User: How does a nanobody grip a site where greasy helical side chains lie among charged ones, so that covering the former risks stranding the latter away from water? The target is a stress-response A/B barrel domain-containing protein from Clonostachys.

Target sequence: MAANQHVYHIILIKTKPSTTSIQIDEWAAVAKSNVGKIPGLLSSRIGTPQAPLSTARTKGYEVGVVMIFESAQALADFGKNPIHELSAKLSKEFAEDRLAFDFFDMPLSC

Starting nanobody: QVQLVETGGGLVQAGGSLRLSCAASGNTSNIFQMGWYRQAPGKQRELVAAILKYGTIFYADSVQGRFTISRDNAKNAVYLQMNSLTPEDTAVYFCNADVLPGNSDDPPETYWGQGTQVTVSS

Backbone model:
Amino acid sequence: MAANQHVYHIILIKTKPSTTSIQIDEWAAVAKSNVGKIPGLLSSRIGTPQAPLSTARTKGYEVGVVMIFESAQALADFGKNPIHELSAKLSKEFAEDRLAFDFFDMPLSC
Amino acid sequence: QVQLVETGGGLVQAGGSLRLSCAASGNTSNIFQMGWYRQAPGKQRELVAAILKYGTIFYADSVQGRFTISRDNAKNAVYLQMNSLTPEDTAVYFCNADVLPGNSDDPPETYWGQGTQVTVSS
């Protein structure tokens, strides 16, 4: 079991039509600040597609999140951590849909 | 760099009230969040209430309706009015300020006060 491998936690968000840039900016600042507050969260990168990056294949998802956790246990603990509650609540206010995808880095053969 | 000074903790009977105060000093222009966290013995630190730069306010479910956060922008101060206190509110309360980094590639900077004890007797 890869219990101590880093976990890549990917979130893509479709925003509600009423979403403002202030809502996204406030949420992103809070979400990134969790790195200094929640054990086992190693990094949090958040952004939107900016030129020259293509949006042709985004399927309507407008916000991307990449979090790295030190282990699968750290990801599980993050979901229960009361400090996470603020960023979770802020995203609920503007998120129409969320895609979540978790993985360990795939080991290469030969 | 930001320094945070908390006041207002103490011992109070259940059903009573306390008001916590926190003043920020130093390089305060890029603060995007101020708030209060608490930590009881043997428990994780939890967010109690926060106020964001543009006025968004958050309360933990356990304090909603009993606690009120407010801010004085001129003084760079945040306050927590705590009413209808119960023994479950007993904890060390920490003031927090989160600051936008100077380099956008860096994470936000988190600052904590020294903590102030709140003890609610039954």
């Amino acid at each position: 079991m890869a219990a101590n491998q880093h976990v890549y936690h990917i979130i893509l968000i479709k925003t509600k039509p009423s979403t403002t840039s202030i809502q996204i900016d406030e949420w992103a600042a809070v979400a990134k600040s969790n790195v200094g507050k929640i054990p086992g969260l190693l990094s949090s990168r958040i952004g939107t597609p900016q030129a020259p990056l293509s949006t042709a294949r985004t399927k309507g998802y407008e916000v991307g999140v990449v979090m790295i956790f030190e282990s699968a246990q750290a990801l599980a603990d993050f979901g229960k951590n009361p400090i996470h509650e603020l960023s979770a609540k802020l995203s609920k206010e503007f998120a129409e849909d969320r895609l979540a995808f978790d993985f360990f880095d795939m080991p290469l053969s030969c | 760099q930001v320094q945070l000074v908390e006041t207002g903790g103490g011992l109070v009977q259940a059903g009573g009230s306390l008001r916590l105060s926190c003043a920020a000093s130093g390089n305060t222009s890029n603060i995007f969040q101020m708030g209060w966290y608490r930590q009881a013995p043997g428990k994780q630190r939890e967010l109690v209430a926060a106020i964001l730069k543009y006025g968004t306010i958050f309360y933990a479910d356990s304090v909603q309706g009993r606690f009120t956060i407010s801010r004085d922008n001129a003084k760079n101060a945040v306050y927590l009015q705590m009413n209808s206190l119960t023994p479950e509110d007993t904890a060390v309360y920490f003031c927090n300020a989160d600051v936008l980094p100077g380099n956008s590639d860096d994470p936000p900077e988190t600052y904590w006060g020294q903590g102030t004890q709140v003890t609610v007797s039954s």

Expert: It has to match both shape and polarity. Here the nanobody meets two helical stretches, around target Val30 and Leu86, and a loop bearing Lys37. Numbering runs sequentially along each chain, not by an antibody scheme. All structures and outcomes here are computed predictions, not measurements.

User: Binder Asn96 and Leu100, in CDR3, only graze target Lys37 and Ala29, respectively. N96Y/L100F: good idea or bad idea?

Expert: Bad idea; predicted binding drops. Phe100 settles against Ala29, but Tyr96 still hardly reaches Lys37, and binder Tyr37 loses its hydrogen bond to that lysine. The extra bulk may disturb more than it adds. The starting design remains the parent sequence.

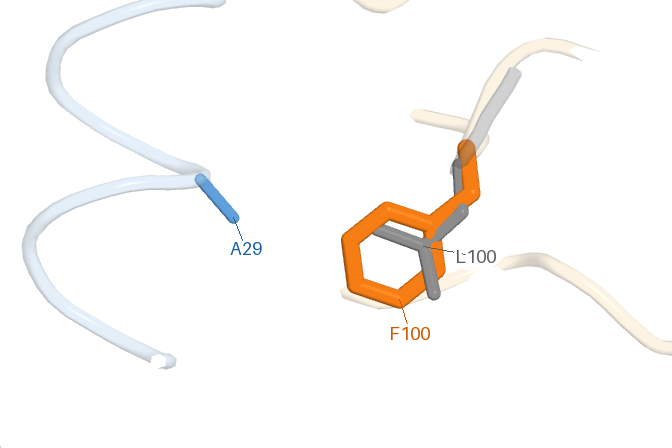
L100F beside target Ala29, with the old side chain gray, the new one orange and target residues blue. Dashes in these pictures mark polar contacts in a single prediction; some don't hold up in repeat predictions, and the text doesn't count them.

User: Binder Ala50 in CDR2 brushes target Leu86, and the backbone of CDR3 Asp105 hydrogen-bonds to target Arg45. Does A50L/D105S stick better?

Expert: Yes, predicted binding improves. Leu50 packs against Leu86, while Ser105 keeps the backbone bond. Binder Gln33 also gains a hydrogen bond to target Ser33, and binder Lys53 a salt bridge to Asp25. Filling a hydrophobic gap is a plausible cause, though neither replacement is tested alone. This mutant becomes the parent sequence.

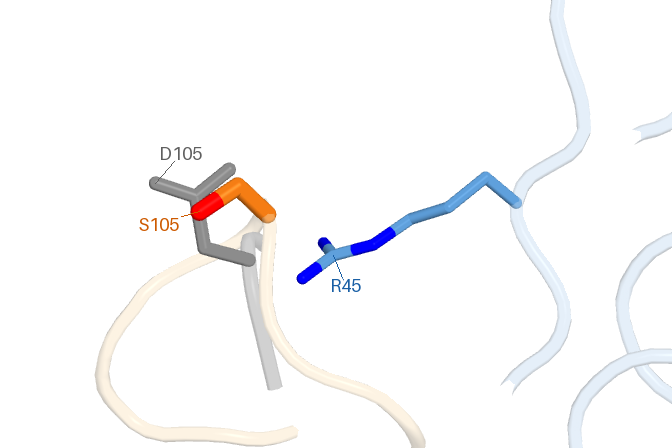
D105S beside target Arg45.

User: In CDR2, Leu52 rests on target Glu26, Val30 and Leu90, and Phe58 on Leu86 and Lys89. My colleague thinks L52Y/F58W binds more poorly than the parent sequence. Is that true?

Expert: Yes, much more poorly by prediction. No reliable complex emerges, so there are no new contacts to read. Two larger side chains may overcrowd the helices.

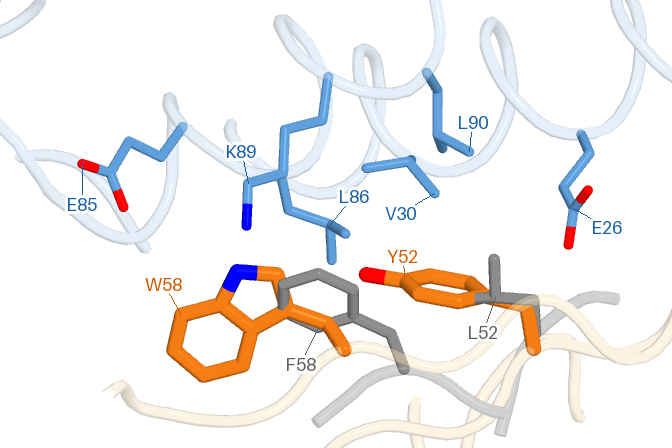
L52Y/F58W with target Glu26, Val30, Glu85, Leu86, Lys89 and Leu90.

User: Binder Ser105 bonds to target Arg45 through its backbone, and CDR3 Thr110 lies against Gly36 and Lys37. Is S105D/T110Y a good idea?

Expert: No, predicted binding falls sharply, and the pose becomes uncertain. The starting design accommodates Asp105, so suspicion falls on Tyr110, which may be too large beside the target loop.

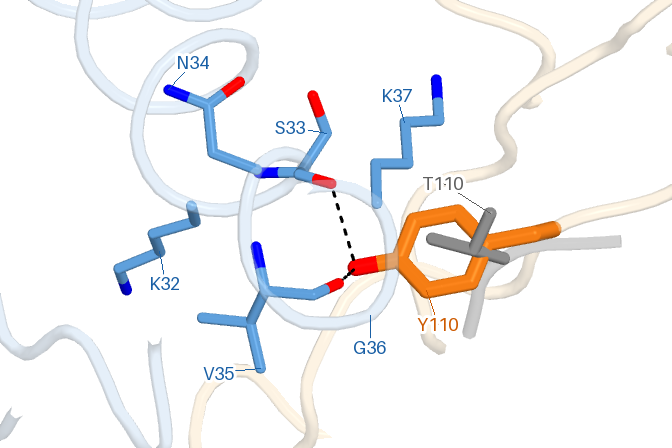
T110Y beside target residues Lys32 through Lys37.

User: Binder Leu52 touches target Glu26, Val30 and Leu90, while CDR3 Pro108 sits on Lys32 and Ser33. Does L52Y/P108E tighten binding?

Expert: No, it makes predicted binding far worse, with no trustworthy placement of the nanobody. Glutamate might seem suited to Lys32, but removing proline could loosen the loop. Tyr52 could equally be responsible.

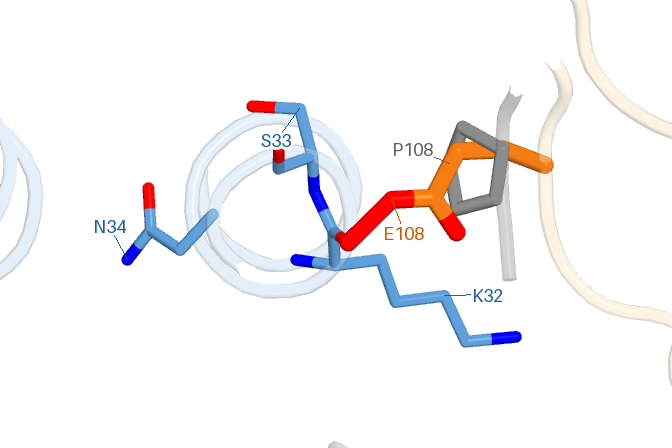
P108E beside target Lys32, Ser33 and Asn34.

User: CDR3 Asp98 forms a salt bridge with target Lys37, and Pro108 contacts Lys32 and Ser33. Is my colleague right that D98N/P108Y binds more weakly?

Expert: Yes, the predicted loss is large, and no convincing pose remains. Asparagine gives up the charge that pairs with Lys37, and tyrosine replaces a compact, rigid residue. Either could be costly.

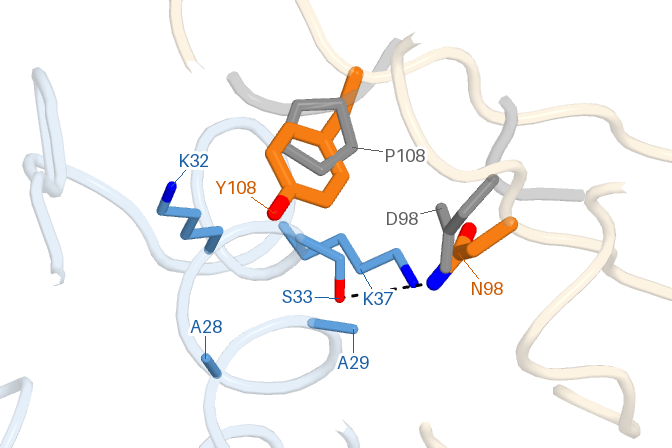
D98N/P108Y with target Ala28, Ala29, Lys32, Ser33 and Lys37.

User: CDR1 Gln33 hydrogen-bonds to target Ser33. CDR2 Tyr54 lies against Ile22, Asp25 and Glu26, hydrogen-bonding to Asp25. Q33M/Y54R: good or bad?

Expert: Good; predicted affinity rises. The nanobody shifts, with Met33 meeting Val30 and Arg54 resting on Ile22. Binder Phe32 picks up Val30 and Leu47 picks up Ile83, while binder Tyr37 lets go of Lys37. More hydrophobic contact and a positive charge near an acidic patch may both help. The pair is carried into the parent sequence.

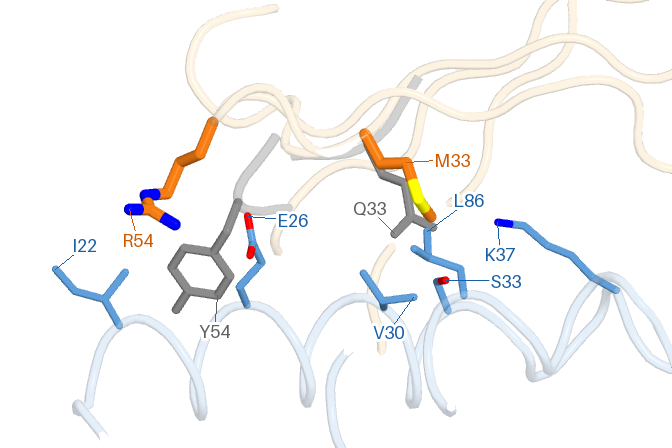
Q33M/Y54R, with the old binder overlaid on the new pose, near target Ile22, Glu26, Val30, Ser33, Lys37 and Leu86.

User: Binder Leu52 still contacts target Glu26, Val30 and Leu90. Does L52D alone make it stick better?

Expert: No, predicted binding is far worse, and the model finds no dependable pose. Aspartate would put a negative charge against hydrophobic side chains and beside Glu26, probably paying for both lost hydration and repulsion.

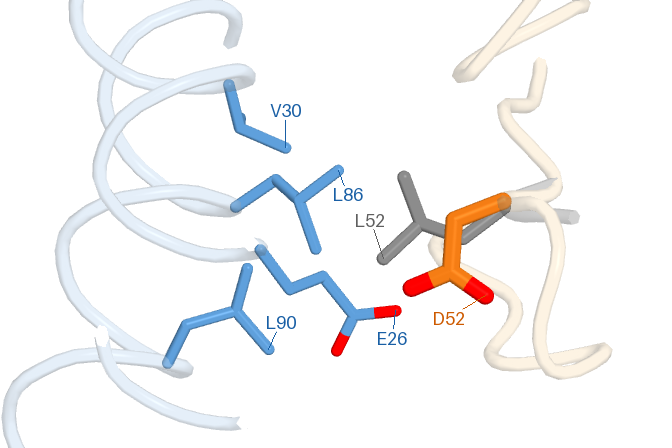
L52D overlaid on the parent pose, with target Glu26, Val30, Leu86 and Leu90.

User: Binder Phe58 now leans on target Glu85 and Leu86. My colleague expects F58H to weaken binding. Does it?

Expert: No, it is predicted to bind more strongly. His58 keeps both contacts and adds a hydrogen bond to Glu85. Binder Leu47 also reaches Pro82, and Leu52 reaches Leu86. A polar ring seems to suit this boundary between a charged and a greasy residue. His58 joins the parent sequence.

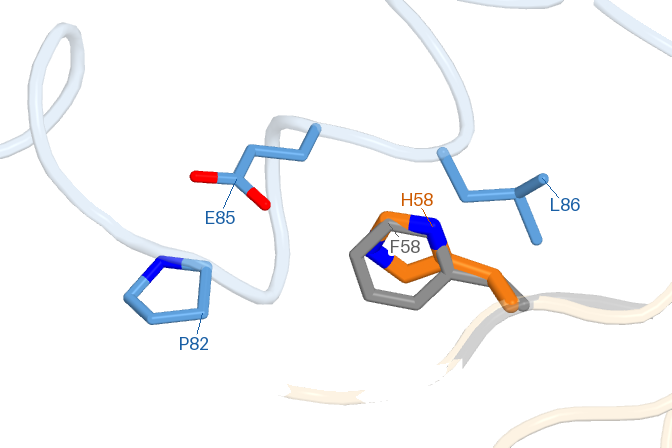
F58H with target Pro82, Glu85 and Leu86.

User: CDR1 Phe32 covers target Ala29 and Val30, and Leu52 spans Glu26, Val30, Leu86 and Leu90. Is F32W/L52Y a good idea?

Expert: No, predicted binding drops. The pose moves, and Trp32 retains only Ala29. Tyr52 hydrogen-bonds to the Glu26 backbone but leaves both target leucines, while binder Leu47 and Leu50 lose their packing on the second helix. The larger rings may lever the nanobody off it.

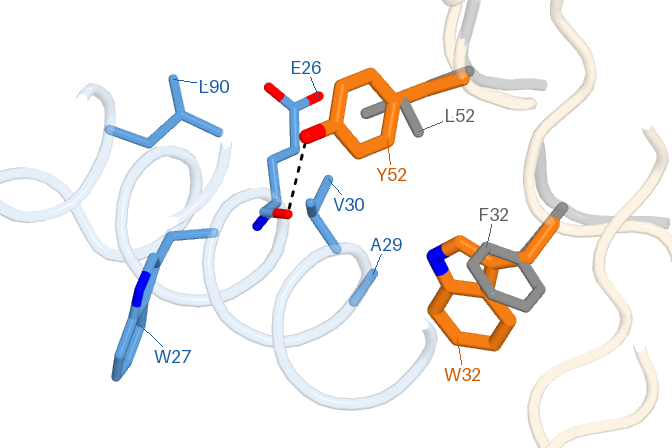
F32W/L52Y, with the old binder overlaid on the new pose, near target Glu26, Trp27, Ala29, Val30 and Leu90.

User: Binder His58 hydrogen-bonds to target Glu85 and touches Leu86. Does H58V improve binding?

Expert: No, it makes predicted binding worse. Val58 touches Pro82, Glu85 and Leu86 but cannot supply the hydrogen bond, and binder Met33 loses Val30. Although Arg54 gains a salt bridge to Glu93, the result fits the idea that Glu85 prefers a polar partner.

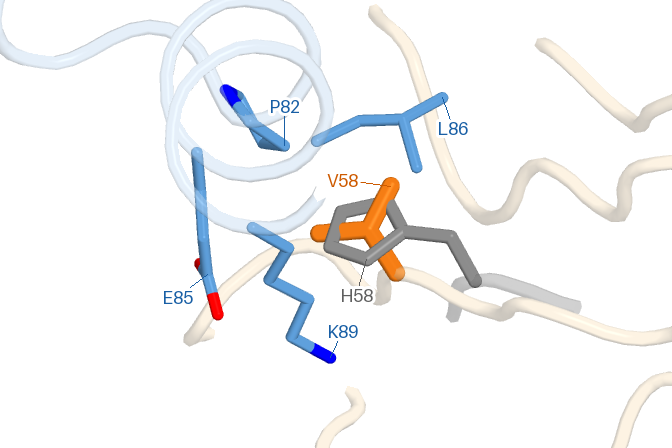
H58V with target Pro82, Glu85, Leu86 and Lys89.

User: Binder Phe32 sits on target Ala29 and Val30. Does F32Y bind more poorly, as my colleague suspects?

Expert: Yes, far more poorly in the prediction. The pose shifts: Tyr32 and Leu52 both lose Val30, and Leu47 leaves Pro82 and Ile83. Binder Tyr37 regains Lys37, evidently without compensating. The added hydroxyl seems hard to accommodate on this nonpolar patch.

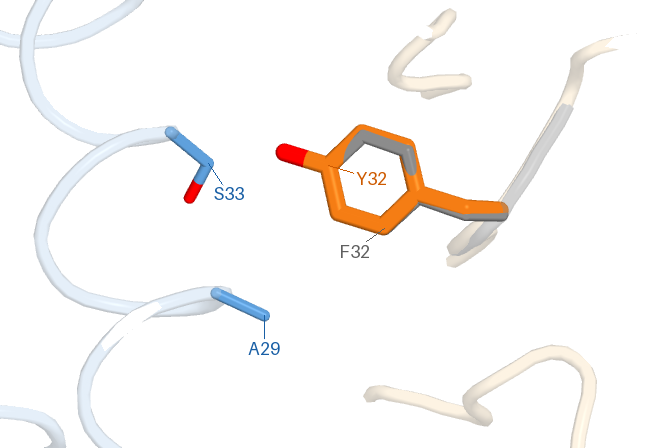
F32Y, with the old binder overlaid on the new pose, near target Ala29 and Ser33.

User: Binder Leu52 bridges the two helices, and Arg54 touches target Ile22 and, in the current parent sequence, forms a salt bridge with Glu26. L52D/R54I: good idea or bad?

Expert: Bad; predicted binding falls steeply. The nanobody moves, and neither new residue holds a stable contact. Asp52 alone already causes a large predicted loss, so this says little about Ile54.

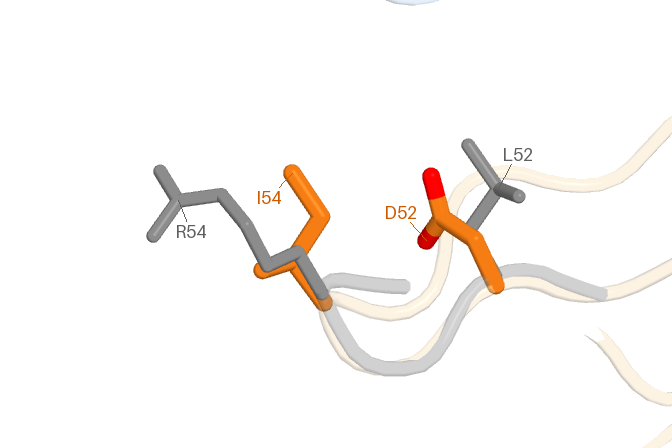
L52D/R54I, with the old binder overlaid on the new pose and no target residue near enough to draw.

User: Binder Phe32 contacts target Ala29 and Val30, while Ser105 now only skims Arg45. Does F32Y/S105R stick better?

Expert: No, predicted binding is much worse. Arg105 finds no lasting partner. Tyr32 keeps both contacts this time and hydrogen-bonds to the Ala29 backbone, so the contacts do not explain the loss, though it matches F32Y alone.

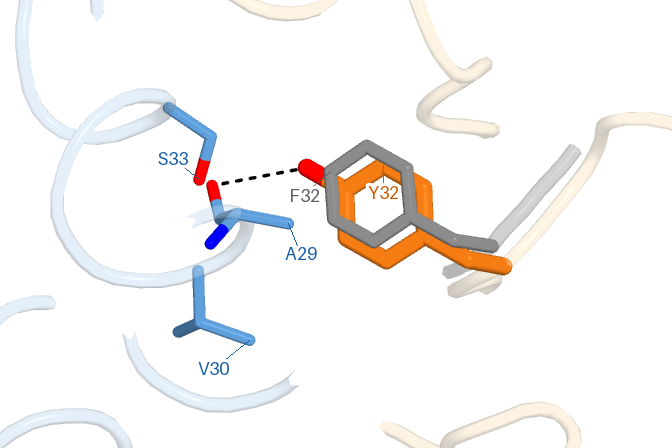
F32Y with target Ala29, Val30 and Ser33.

User: Given Ser105's faint contact with target Arg45, is my colleague right that S105T binds more weakly?

Expert: No, predicted binding is comparable. Thr105 makes no persistent contact, suggesting that this position contributes little in the present pose. The parent sequence keeps serine.

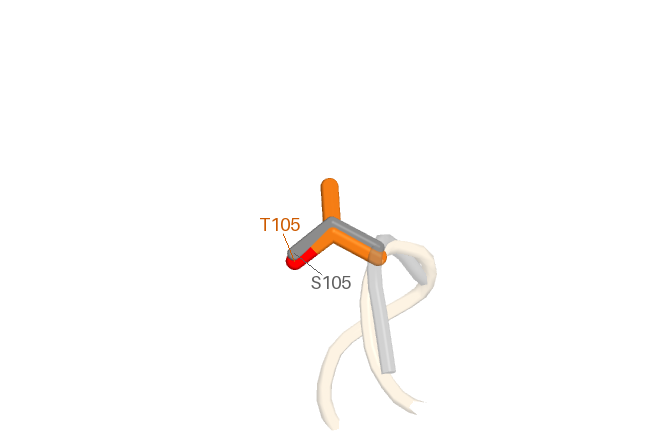
S105T, with no target residue near enough to draw.

User: Binder Met33 rests on target Val30, and Thr110 on Lys37. Is M33T/T110W a good idea?

Expert: No, predicted binding drops heavily, leaving no credible pose. Threonine may be too short to reach Val30, and tryptophan too bulky beside Lys37. Both aromatic replacements at 110 accompany large losses, but neither is isolated.

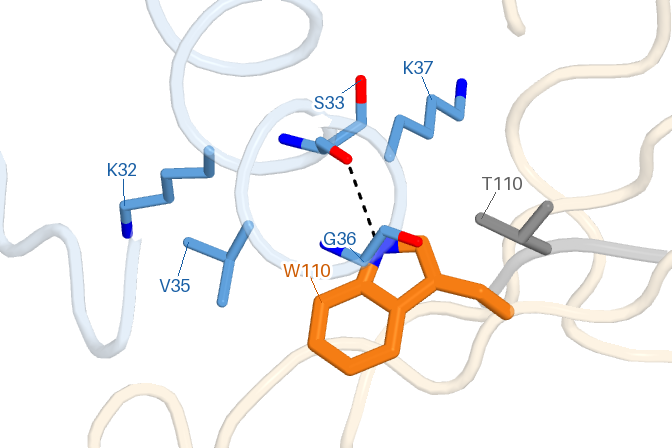
T110W with target Lys32, Ser33, Val35, Gly36 and Lys37.

User: Binder Pro108 nestles against target Lys32 and Ser33. Does P108S improve the grip?

Expert: No, predicted binding worsens. Ser108 only brushes those residues, and Thr110 loses Lys37, although binder Asn96 gains a hydrogen bond to it. Proline probably supplies both contact surface and a stiff loop.

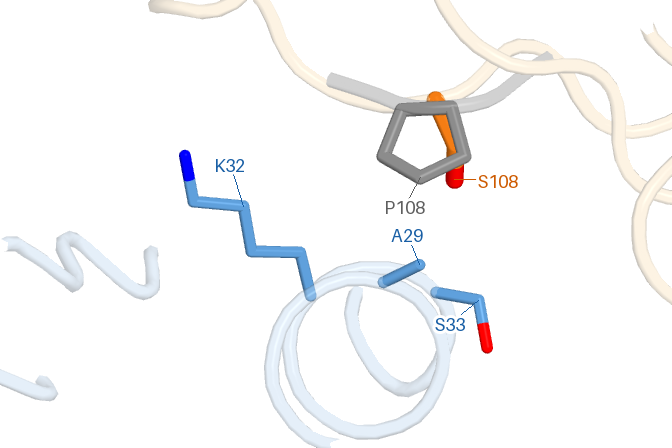
P108S with target Ala29, Lys32 and Ser33.

User: Binder Leu52 contacts target Glu26, Val30, Leu86 and Leu90, while CDR2 Thr56 grazes Leu86 and Lys89. My colleague thinks L52H/T56L binds more poorly. Is that so?

Expert: Yes, the predicted drop is large. Leu56 packs against Leu86 and Leu90, but His52 scarcely meets them or Val30, and His58 loses Leu86. The added contact at 56 apparently cannot make up for loosening the center.

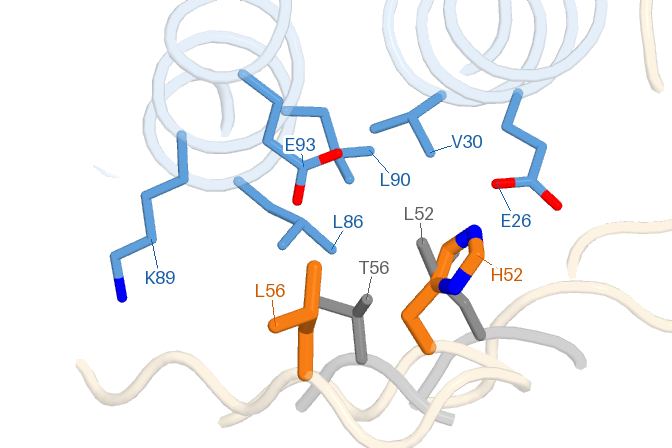
L52H/T56L with target Glu26, Val30, Leu86, Lys89, Leu90 and Glu93.

User: Which design comes out best, and what does this target want?

Expert: The best carries Q33M/A50L/Y54R/F58H/D105S. It is predicted to bind far better than the starting nanobody, with a confidently modelled interface.

Final sequence: QVQLVETGGGLVQAGGSLRLSCAASGNTSNIFMMGWYRQAPGKQRELVALILKRGTIHYADSVQGRFTISRDNAKNAVYLQMNSLTPEDTAVYFCNADVLPGNSSDPPETYWGQGTQVTVSS

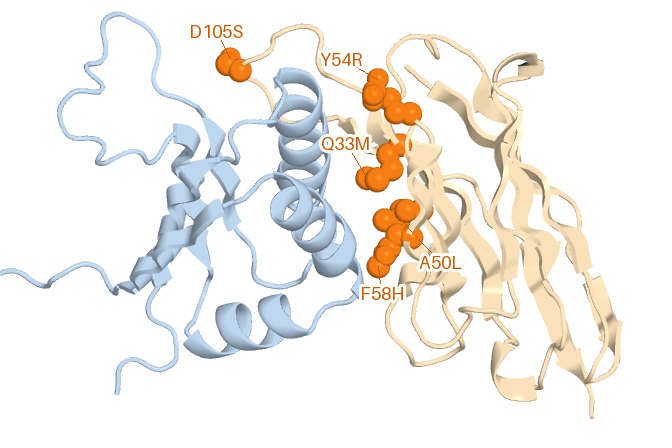
The final complex, with the target pale blue, the binder pale orange and the side chains that differ from the start as orange spheres.

The predictions favor a closely fitted hydrophobic center: binder Phe32 on target Ala29 and Val30, Met33 on Val30, Leu50 on Leu86, and Leu52 spanning both helices, with framework Tyr37 and Leu47 covering Ile83. Around it, they favor complementary polar groups: Arg54 with Glu26, His58 with Glu85 and Asp98 with Lys37. Compact Pro108 and Thr110 hold CDR3 against the target, while 105 accepts serine or threonine.

The support is firmest for Phe32, Leu52, His58 and Pro108, where single replacements are compared; the rest depends on paired changes and modelled contacts. The predictions argue against charge at 52, a hydroxyl on the ring at 32, losing the polar ring at 58 or the proline at 108 and, more tentatively, larger aromatic side chains at 32, 52 or 110.